Nanobody mutations against a braconid ZAD domain

The target was a ZAD domain-containing protein from Braconidae, and the sequence may represent one domain of it.

Target sequence: MAMNNDDFSFSELCRLCSLKSNNQMQIFDKEGEQRQLLFKIRSCIPSVITKEDALPKNICQKCVYKLDMFYEFRVSCMTTETVLKNYSESLKHLAQSVNSQGVADR

The site comprised the target's helical residues K30, Q34, R35, K40, Y65, D68, M69, Y71, E72, F73, V75 and S76, plus Q36 in a loop. All structures and effects on binding described here were computed, and none was tested by experiment.

Starting nanobody: QVKLEESGGGLVQAGGSLRLSCAASGSTSSIFMMGWFRQAPGKEREFVADILLRSGIKYYADSVKGRFTIYRDNYKNTVYLQMNSLKPEDTAVYYCNARSYDDPEDYWGQGTQVTVSS

This is the structural model for those sequences.
Amino acid sequence: MAMNNDDFSFSELCRLCSLKSNNQMQIFDKEGEQRQLLFKIRSCIPSVITKEDALPKNICQKCVYKLDMFYEFRVSCMTTETVLKNYSESLKHLAQSVNSQGVADR
Amino acid sequence: QVKLEESGGGLVQAGGSLRLSCAASGSTSSIFMMGWFRQAPGKEREFVADILLRSGIKYYADSVKGRFTIYRDNYKNTVYLQMNSLKPEDTAVYYCNARSYDDPEDYWGQGTQVTVSS
Repeated sequence: MAMNNDDFSFSELCRLCSLKSNNQMQIFDKEGEQRQLLFKIRSCIPSVITKEDALPKNICQKCVYKLDMFYEFRVSCMTTETVLKNYSESLKHLAQSVNSQGVADR
Repeated sequence: QVKLEESGGGLVQAGGSLRLSCAASGSTSSIFMMGWFRQAPGKEREFVADILLRSGIKYYADSVKGRFTIYRDNYKNTVYLQMNSLKPEDTAVYYCNARSYDDPEDYWGQGTQVTVSS
């Protein structure tokens, strides 16, 4: 892709969607750390992001909100799996209890 | 399809406290975030605080950190903003905000006025 000099700055593109926007959040500064951007990225996206790589280190507000949404959905899925495992165990114990009550000692 | 209803605004002296409430109703099962923004006369709406409803993670604007606390009650779809040590610069209309997995657009309340006199 050819680059030109008209206000282009590769470092100002959003790391997650490649779009320019105002009010982008820096991944590795105080605000990005307080918002836990890197943690959410590592939890939800199979990309490795470091301070030393050659790619942009900022994220637009739309992508910050998407990270929050994806992380919350991930948490929801993990909770659901635990609930379903516990429910499955309860059904197994109920079935065992019914069999014990309905069958003479053997 | 989500409706947000704010309450708790009013007039208070500098240094005082208020608690804002926001109740969500309608199709609320997919809401994953609720929060507060504010807009002072002649200024753009600015972020105040939000809470991620599943994880409980909270975020605050620097201007309110240490003075405001966001939390939710036992009904999950009501959030509160406890505002302590209020300053005249906190004077604004405060809007409740919600995001849902099901809708691309944010939900907004009608706003509640907070006025802090010196």

Residues were numbered sequentially along each chain, not by an antibody scheme. Every mutation was made in the nanobody, on the best design so far, called the baseline. The starting nanobody could not be placed reliably on the target.

Design 1 made R54→H/Y59→F in CDR2, where neither residue had contacts that could be assigned. It ranked worse than the start. Its placement stayed uncertain, so there was no interface to explain the result.

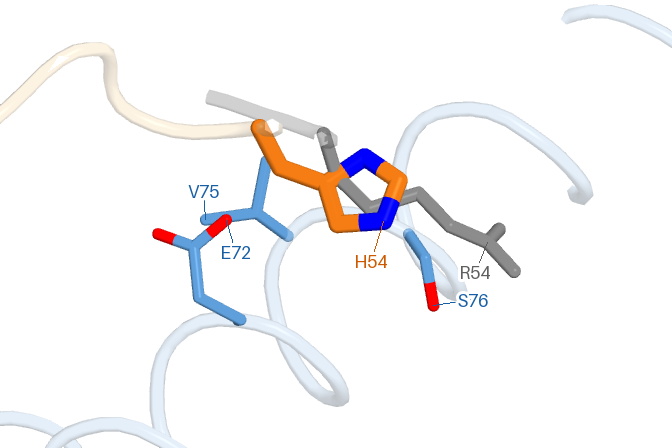
R54→H near target residues E72, V75 and S76, with the old side chain gray, the new one orange and the target's residues blue. The close-ups each come from a single predicted structure, whose polar contacts are dashed; the description keeps to bonds found in a majority of the models.

Design 2 tried L52→I, moving the branch of another CDR2 side chain closer to the backbone. The leucine had no known contacts. This also ranked worse, and with the pose still unresolved, the cause was unclear.

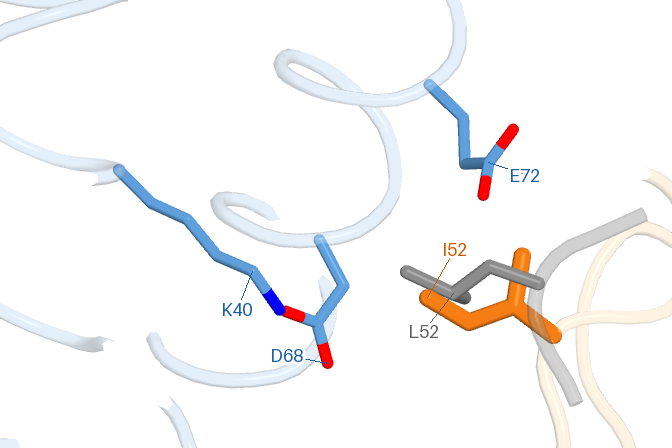
L52→I near the target's K40, D68 and E72.

Design 3 combined Y59→D/R99→V, replacing a CDR2 ring and a CDR3 positive charge, neither with established partners. The pair ranked worse. No dependable pose appeared, and the two effects could not be separated.

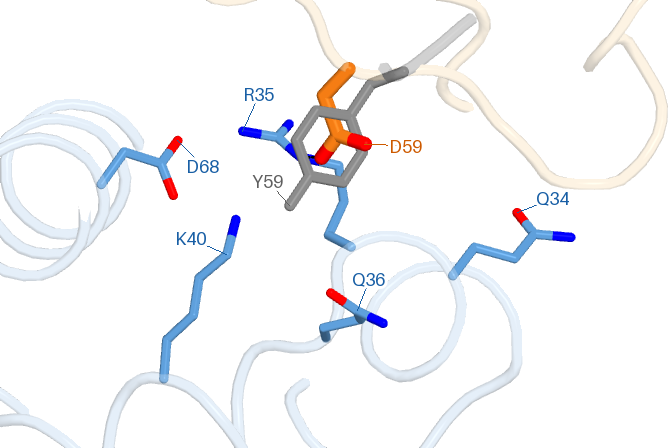
Y59→D with target residues Q34, R35, Q36, K40 and D68.

Design 4 introduced P104→G in CDR3, at a proline with no assignable contacts. It ranked better and became the baseline. The nanobody now had a defined pose, with the G104 backbone hydrogen-bonded to the target's Y65. Proline restricts the backbone and lacks an amide hydrogen, so removing it may have let the loop settle against the helix.

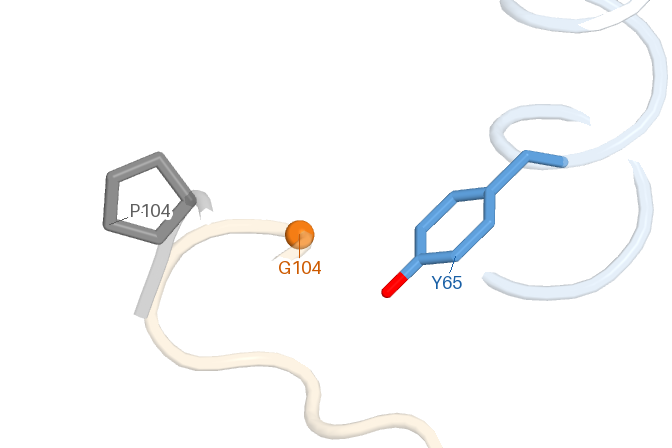
P104→G beside the target's Y65.

Design 5 added L53→F/R54→Y in CDR2. Both old residues made backbone hydrogen bonds to the target's E72, and R54 also lay against E72 and V75. The ranking improved, and both mutations were carried forward. The backbone bonds persisted, while Y54 extended the packing to the target's S76. Elsewhere, framework residue D62 gained a salt bridge to the target's K30, and G104 lost its bond to Y65. A broad ring plausibly covered this part of the helix better than arginine, although neither mutation could be credited alone.

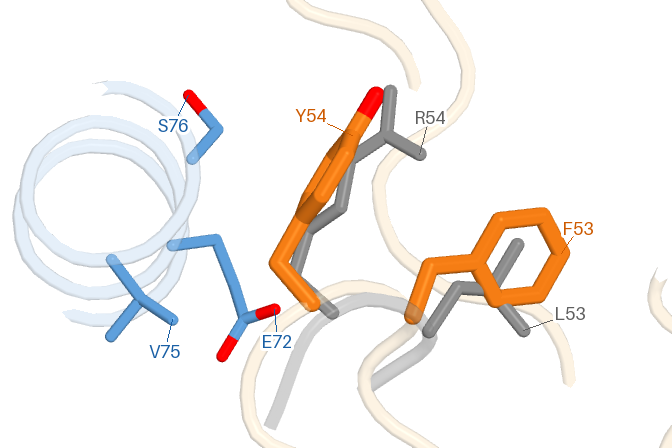
L53→F/R54→Y with target residues E72, V75 and S76.

Design 6 tested S100→L in CDR3, where serine hydrogen-bonded through its backbone to the target's Y65. The ranking was essentially unchanged, and the baseline was kept. Leucine made the same bond, and the nanobody's S55 picked up contact with the target's V75. A main-chain interaction probably left some freedom in the choice of side chain.

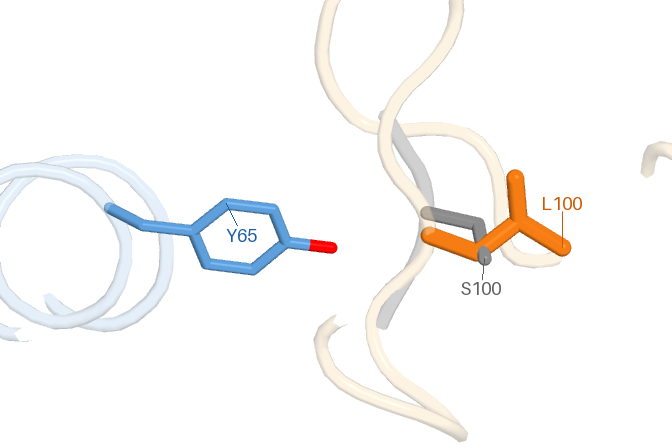
S100→L next to the target's Y65.

Design 7 made Y54→F/S55→T. Y54 rested on the target's E72, V75 and S76 and bonded to E72 through its backbone, while S55 bonded to E72 through both backbone and hydroxyl. The design ranked far worse and no longer had a reliable pose. Either the missing tyrosine hydroxyl or threonine's extra methyl could have disturbed this closely bonded loop.

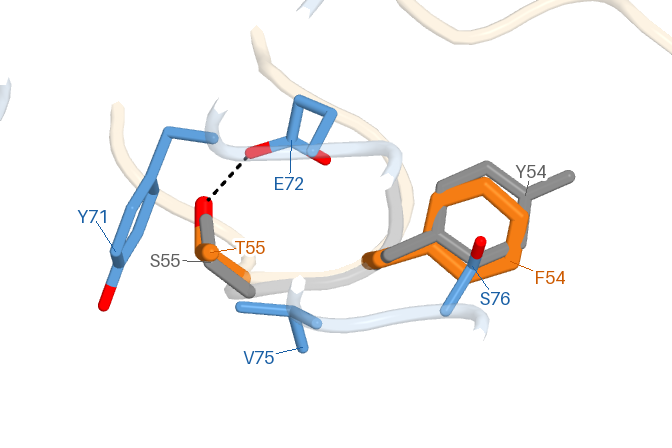
Y54→F/S55→T with the target's Y71, E72, V75 and S76.

Design 8 used Y54→E alone, exchanging the ring that covered the target's E72, V75 and S76 for an acid. It fell far below the baseline. The placement became uncertain, probably because glutamate gave up the broad packing surface and brought a negative charge close to E72.

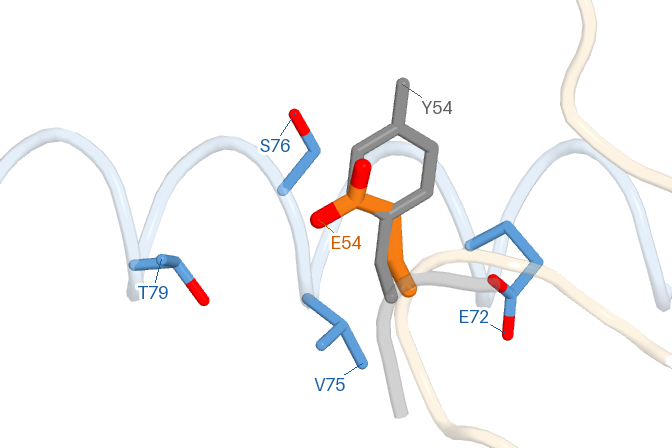
Y54→E near target residues E72, V75, S76 and T79.

Design 9 paired L52→F/S55→G. The leucine packed against the target's E72, and the serine held that same residue with two kinds of hydrogen bond. The result ranked far worse, with no trustworthy pose. Glycine removed a bonding hydroxyl and phenylalanine added bulk, but this design could not show which mattered.

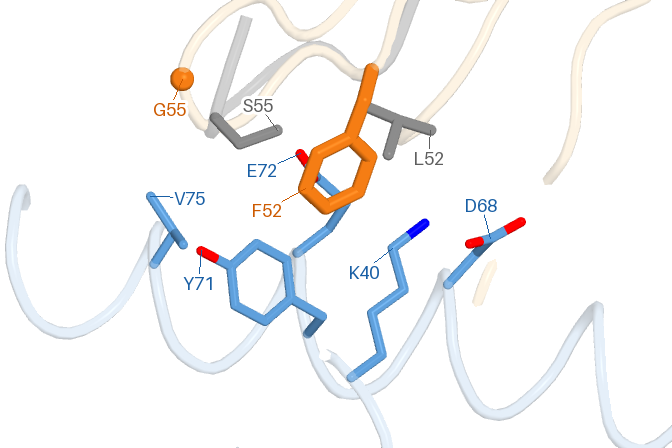
L52→F/S55→G laid onto the earlier design's pose, with the target's K40, D68, Y71, E72 and V75.

Design 10 made D50→Y/Y59→Q in CDR2. D50 formed a salt bridge with the target's R35. Y59 lay against the target's Q34 and R35, hydrogen-bonding to the R35 backbone and to Q36 and K40. This combination ranked far worse, and its position on the target was unresolved. Changing two partners of R35 together likely weakened the hold on this side of the site.

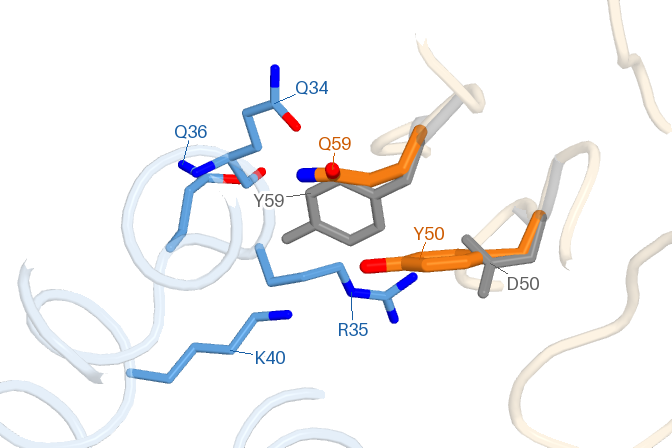
D50→Y/Y59→Q laid onto the earlier design's pose, with target residues Q34, R35, Q36 and K40.

Design 11 carried F32→P/Y54→Q. F32, in CDR1, sat against the target's Y65, D68, M69 and E72, and Y54 covered E72, V75 and S76. A far worse ranking followed, and no contacts could be assigned. The loss of two rings along one helix was a plausible cause, though proline might also have distorted CDR1.

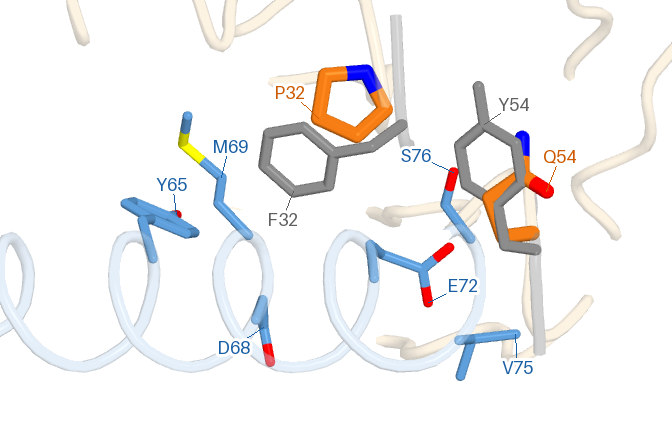
F32→P/Y54→Q with the target's Y65, D68, M69, E72, V75 and S76.

Design 12 joined D50→Q/E105→V. D50 was paired with the target's R35, whereas E105 in CDR3 only grazed the target's Y65. It ranked far worse. Q50 still reached R35, but with a neutral hydrogen bond, and V105 remained marginal. The lost salt bridge was the most visible explanation, although removing the charge at 105 may have contributed.

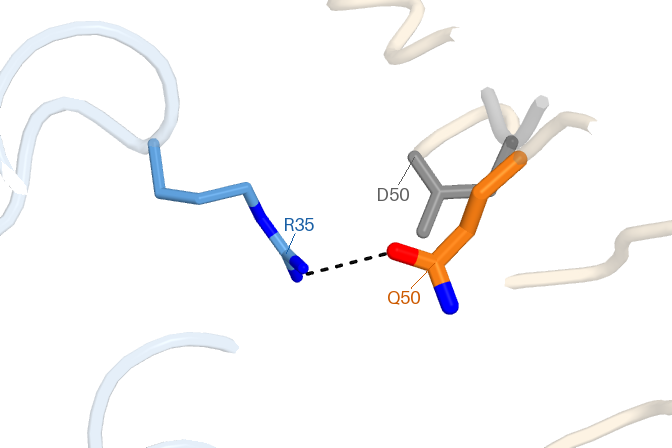
D50→Q beside the target's R35.

Design 13 tested M33→F in CDR1, where methionine made only faint contact with the target's R35 and D68. The single mutation ranked far worse. F33 found no consistent partner, and its neighbor F32 lost contact with D68. The rigid ring may have displaced the loop, suggesting that a residue can support an interface while hardly touching the target.

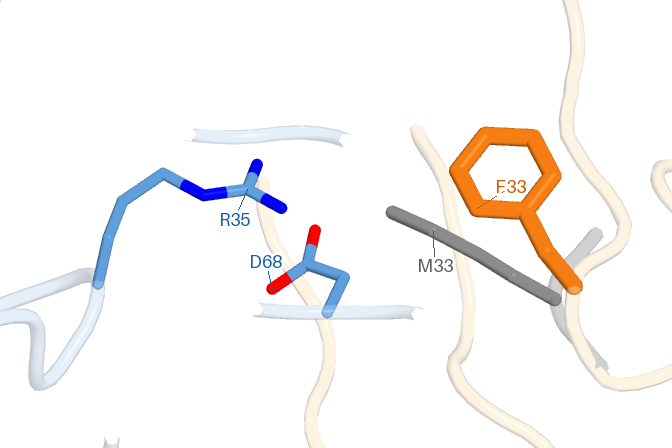
M33→F near the target's R35 and D68.

Design 14 made Y54→F by itself, removing the hydroxyl from the ring on the target's E72, V75 and S76. It ranked about level with the baseline, which stayed in place. F54 kept all that packing and the backbone bond to E72, so the ring appeared to matter more than its hydroxyl. This pointed to S55→T, alone or in combination, as the problem in design 7.

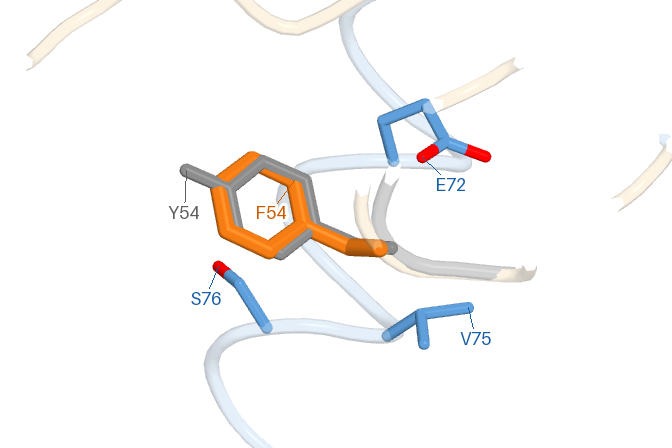
Y54→F with target residues E72, V75 and S76.

Design 15 combined Y59→K/Y101→F. Y59 had its network with the target's Q34, R35, Q36 and K40. Y101, in CDR3, packed on the target's M69 and F73 and hydrogen-bonded to the F73 backbone. The design ranked far worse and could not be placed with confidence. Lysine may have been repelled by R35 and K40, while phenylalanine lacked the hydroxyl for the F73 bond. Either could have been costly.

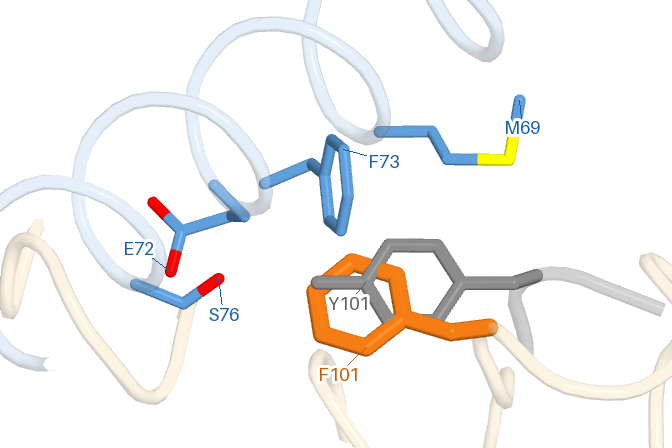
Y101→F with the target's M69, E72, F73 and S76.

Design 16 made L52→F by itself, at the leucine lying against the target's E72. It ranked better, and F52 entered the baseline. The ring retained E72 and also reached the target's D68, probably spanning a turn of helix that leucine covered less fully. That made S55→G, or its pairing with the ring, the likelier source of the drop in design 9.

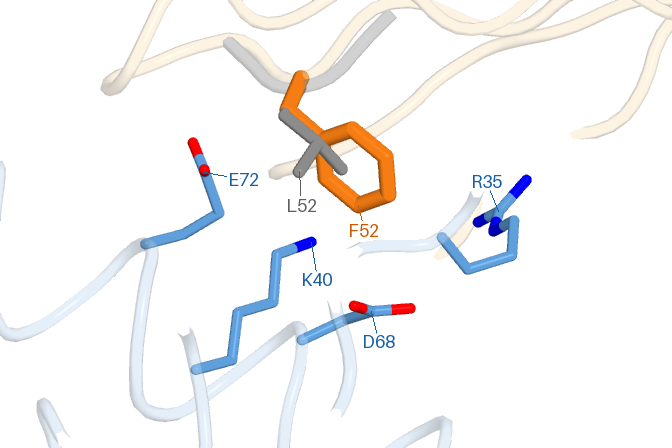
L52→F with target residues R35, K40, D68 and E72.

Design 17 tried G104→N at the glycine that now just brushed the target's Y65. The ranking held steady, and glycine was retained. N104 touched Y65 just as lightly. Asparagine, like glycine, tolerates backbone shapes that proline cannot adopt, which fitted a role for this position in shaping the loop.

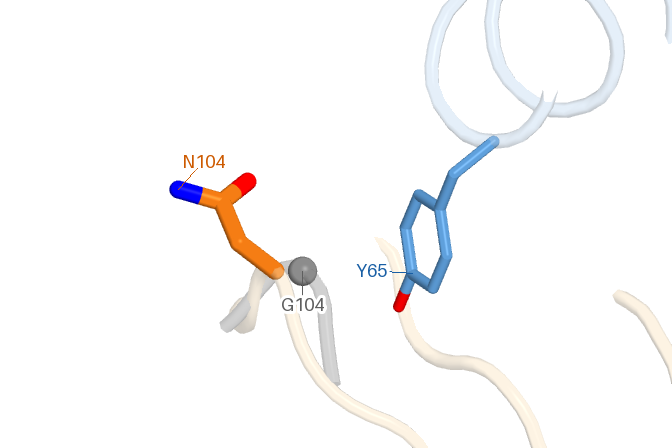
G104→N beside the target's Y65.

Design 18 made F52→L/G104→A. F52 covered the target's D68 and E72, and G104 was at the fringe of Y65. Together they ranked far worse. L52 reached only E72, and A104 still made little contact. The nanobody's M33 gained packing on the target's D68, but Y59 lost its packing on Q36 and D62 lost a hydrogen bond to Q34. Undoing the ring at 52 probably explained part of the decline, while alanine's share remained unknown.

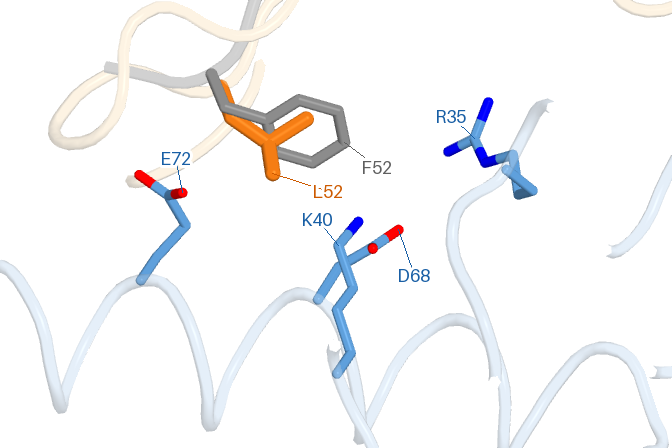
F52→L with the target's R35, K40, D68 and E72.

Design 19 introduced R99→T/E105→W in CDR3. R99 lay against the target's Y65 and formed a salt bridge with D68, while E105 scarcely met Y65. It ranked far worse than the baseline. Neither new residue kept a steady contact, and the bonds from F53 to the target's E72 and from D62 to its Q34 disappeared. Threonine was too short and uncharged to replace the arginine, a likely cause, though the bulky tryptophan could also have shifted the loop.

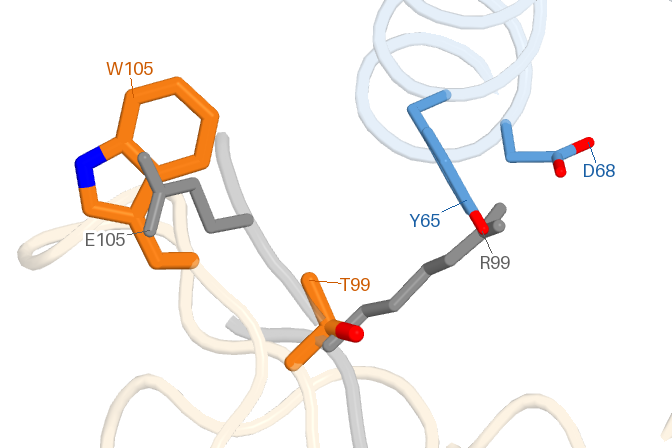
R99→T/E105→W near the target's Y65 and D68.

The best overall was design 16, carrying L52→F/L53→F/R54→Y/P104→G. It ranked far better than the start, and its predicted interface was of moderate confidence.

Final nanobody: QVKLEESGGGLVQAGGSLRLSCAASGSTSSIFMMGWFRQAPGKEREFVADIFFYSGIKYYADSVKGRFTIYRDNYKNTVYLQMNSLKPEDTAVYYCNARSYDDGEDYWGQGTQVTVSS

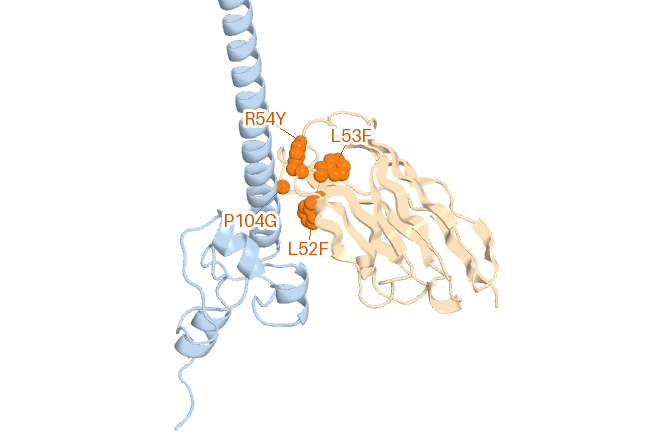
The final complex, with the target pale blue, the nanobody pale orange and the side chains that differ from the start as orange spheres.

Overall, the predictions favored aromatic side chains along the target helix from Y65 to S76. The nanobody's F32 covered Y65, D68, M69 and E72, F52 bridged D68 and E72, tyrosine or phenylalanine at 54 covered E72, V75 and S76, and Y101 met M69 and F73. The target's E72 was the hub, bonded by the backbone of nanobody residues 53 to 55 and by the hydroxyl of S55, which also packed on the target's Y71 and V75.

The favored design also matched the target's charges, with D50 facing R35, D62 facing K30 and R99 facing D68, while Y59 supplied a ring and hydroxyl to the patch of Q34, R35, Q36 and K40. Support for F32, D50, S55, Y59, R99 and Y101 came from contacts and paired mutations, and that for D62 from contacts alone, so their individual importance was less certain. Nanobody position 100 accepted serine or leucine, and 104 accepted glycine or asparagine. The predictions argued against proline at 104, an acid at 54, phenylalanine at 33 and isoleucine at 52, and against combinations that replaced S55 or Y59 or broke the salt bridges at 50 and 99.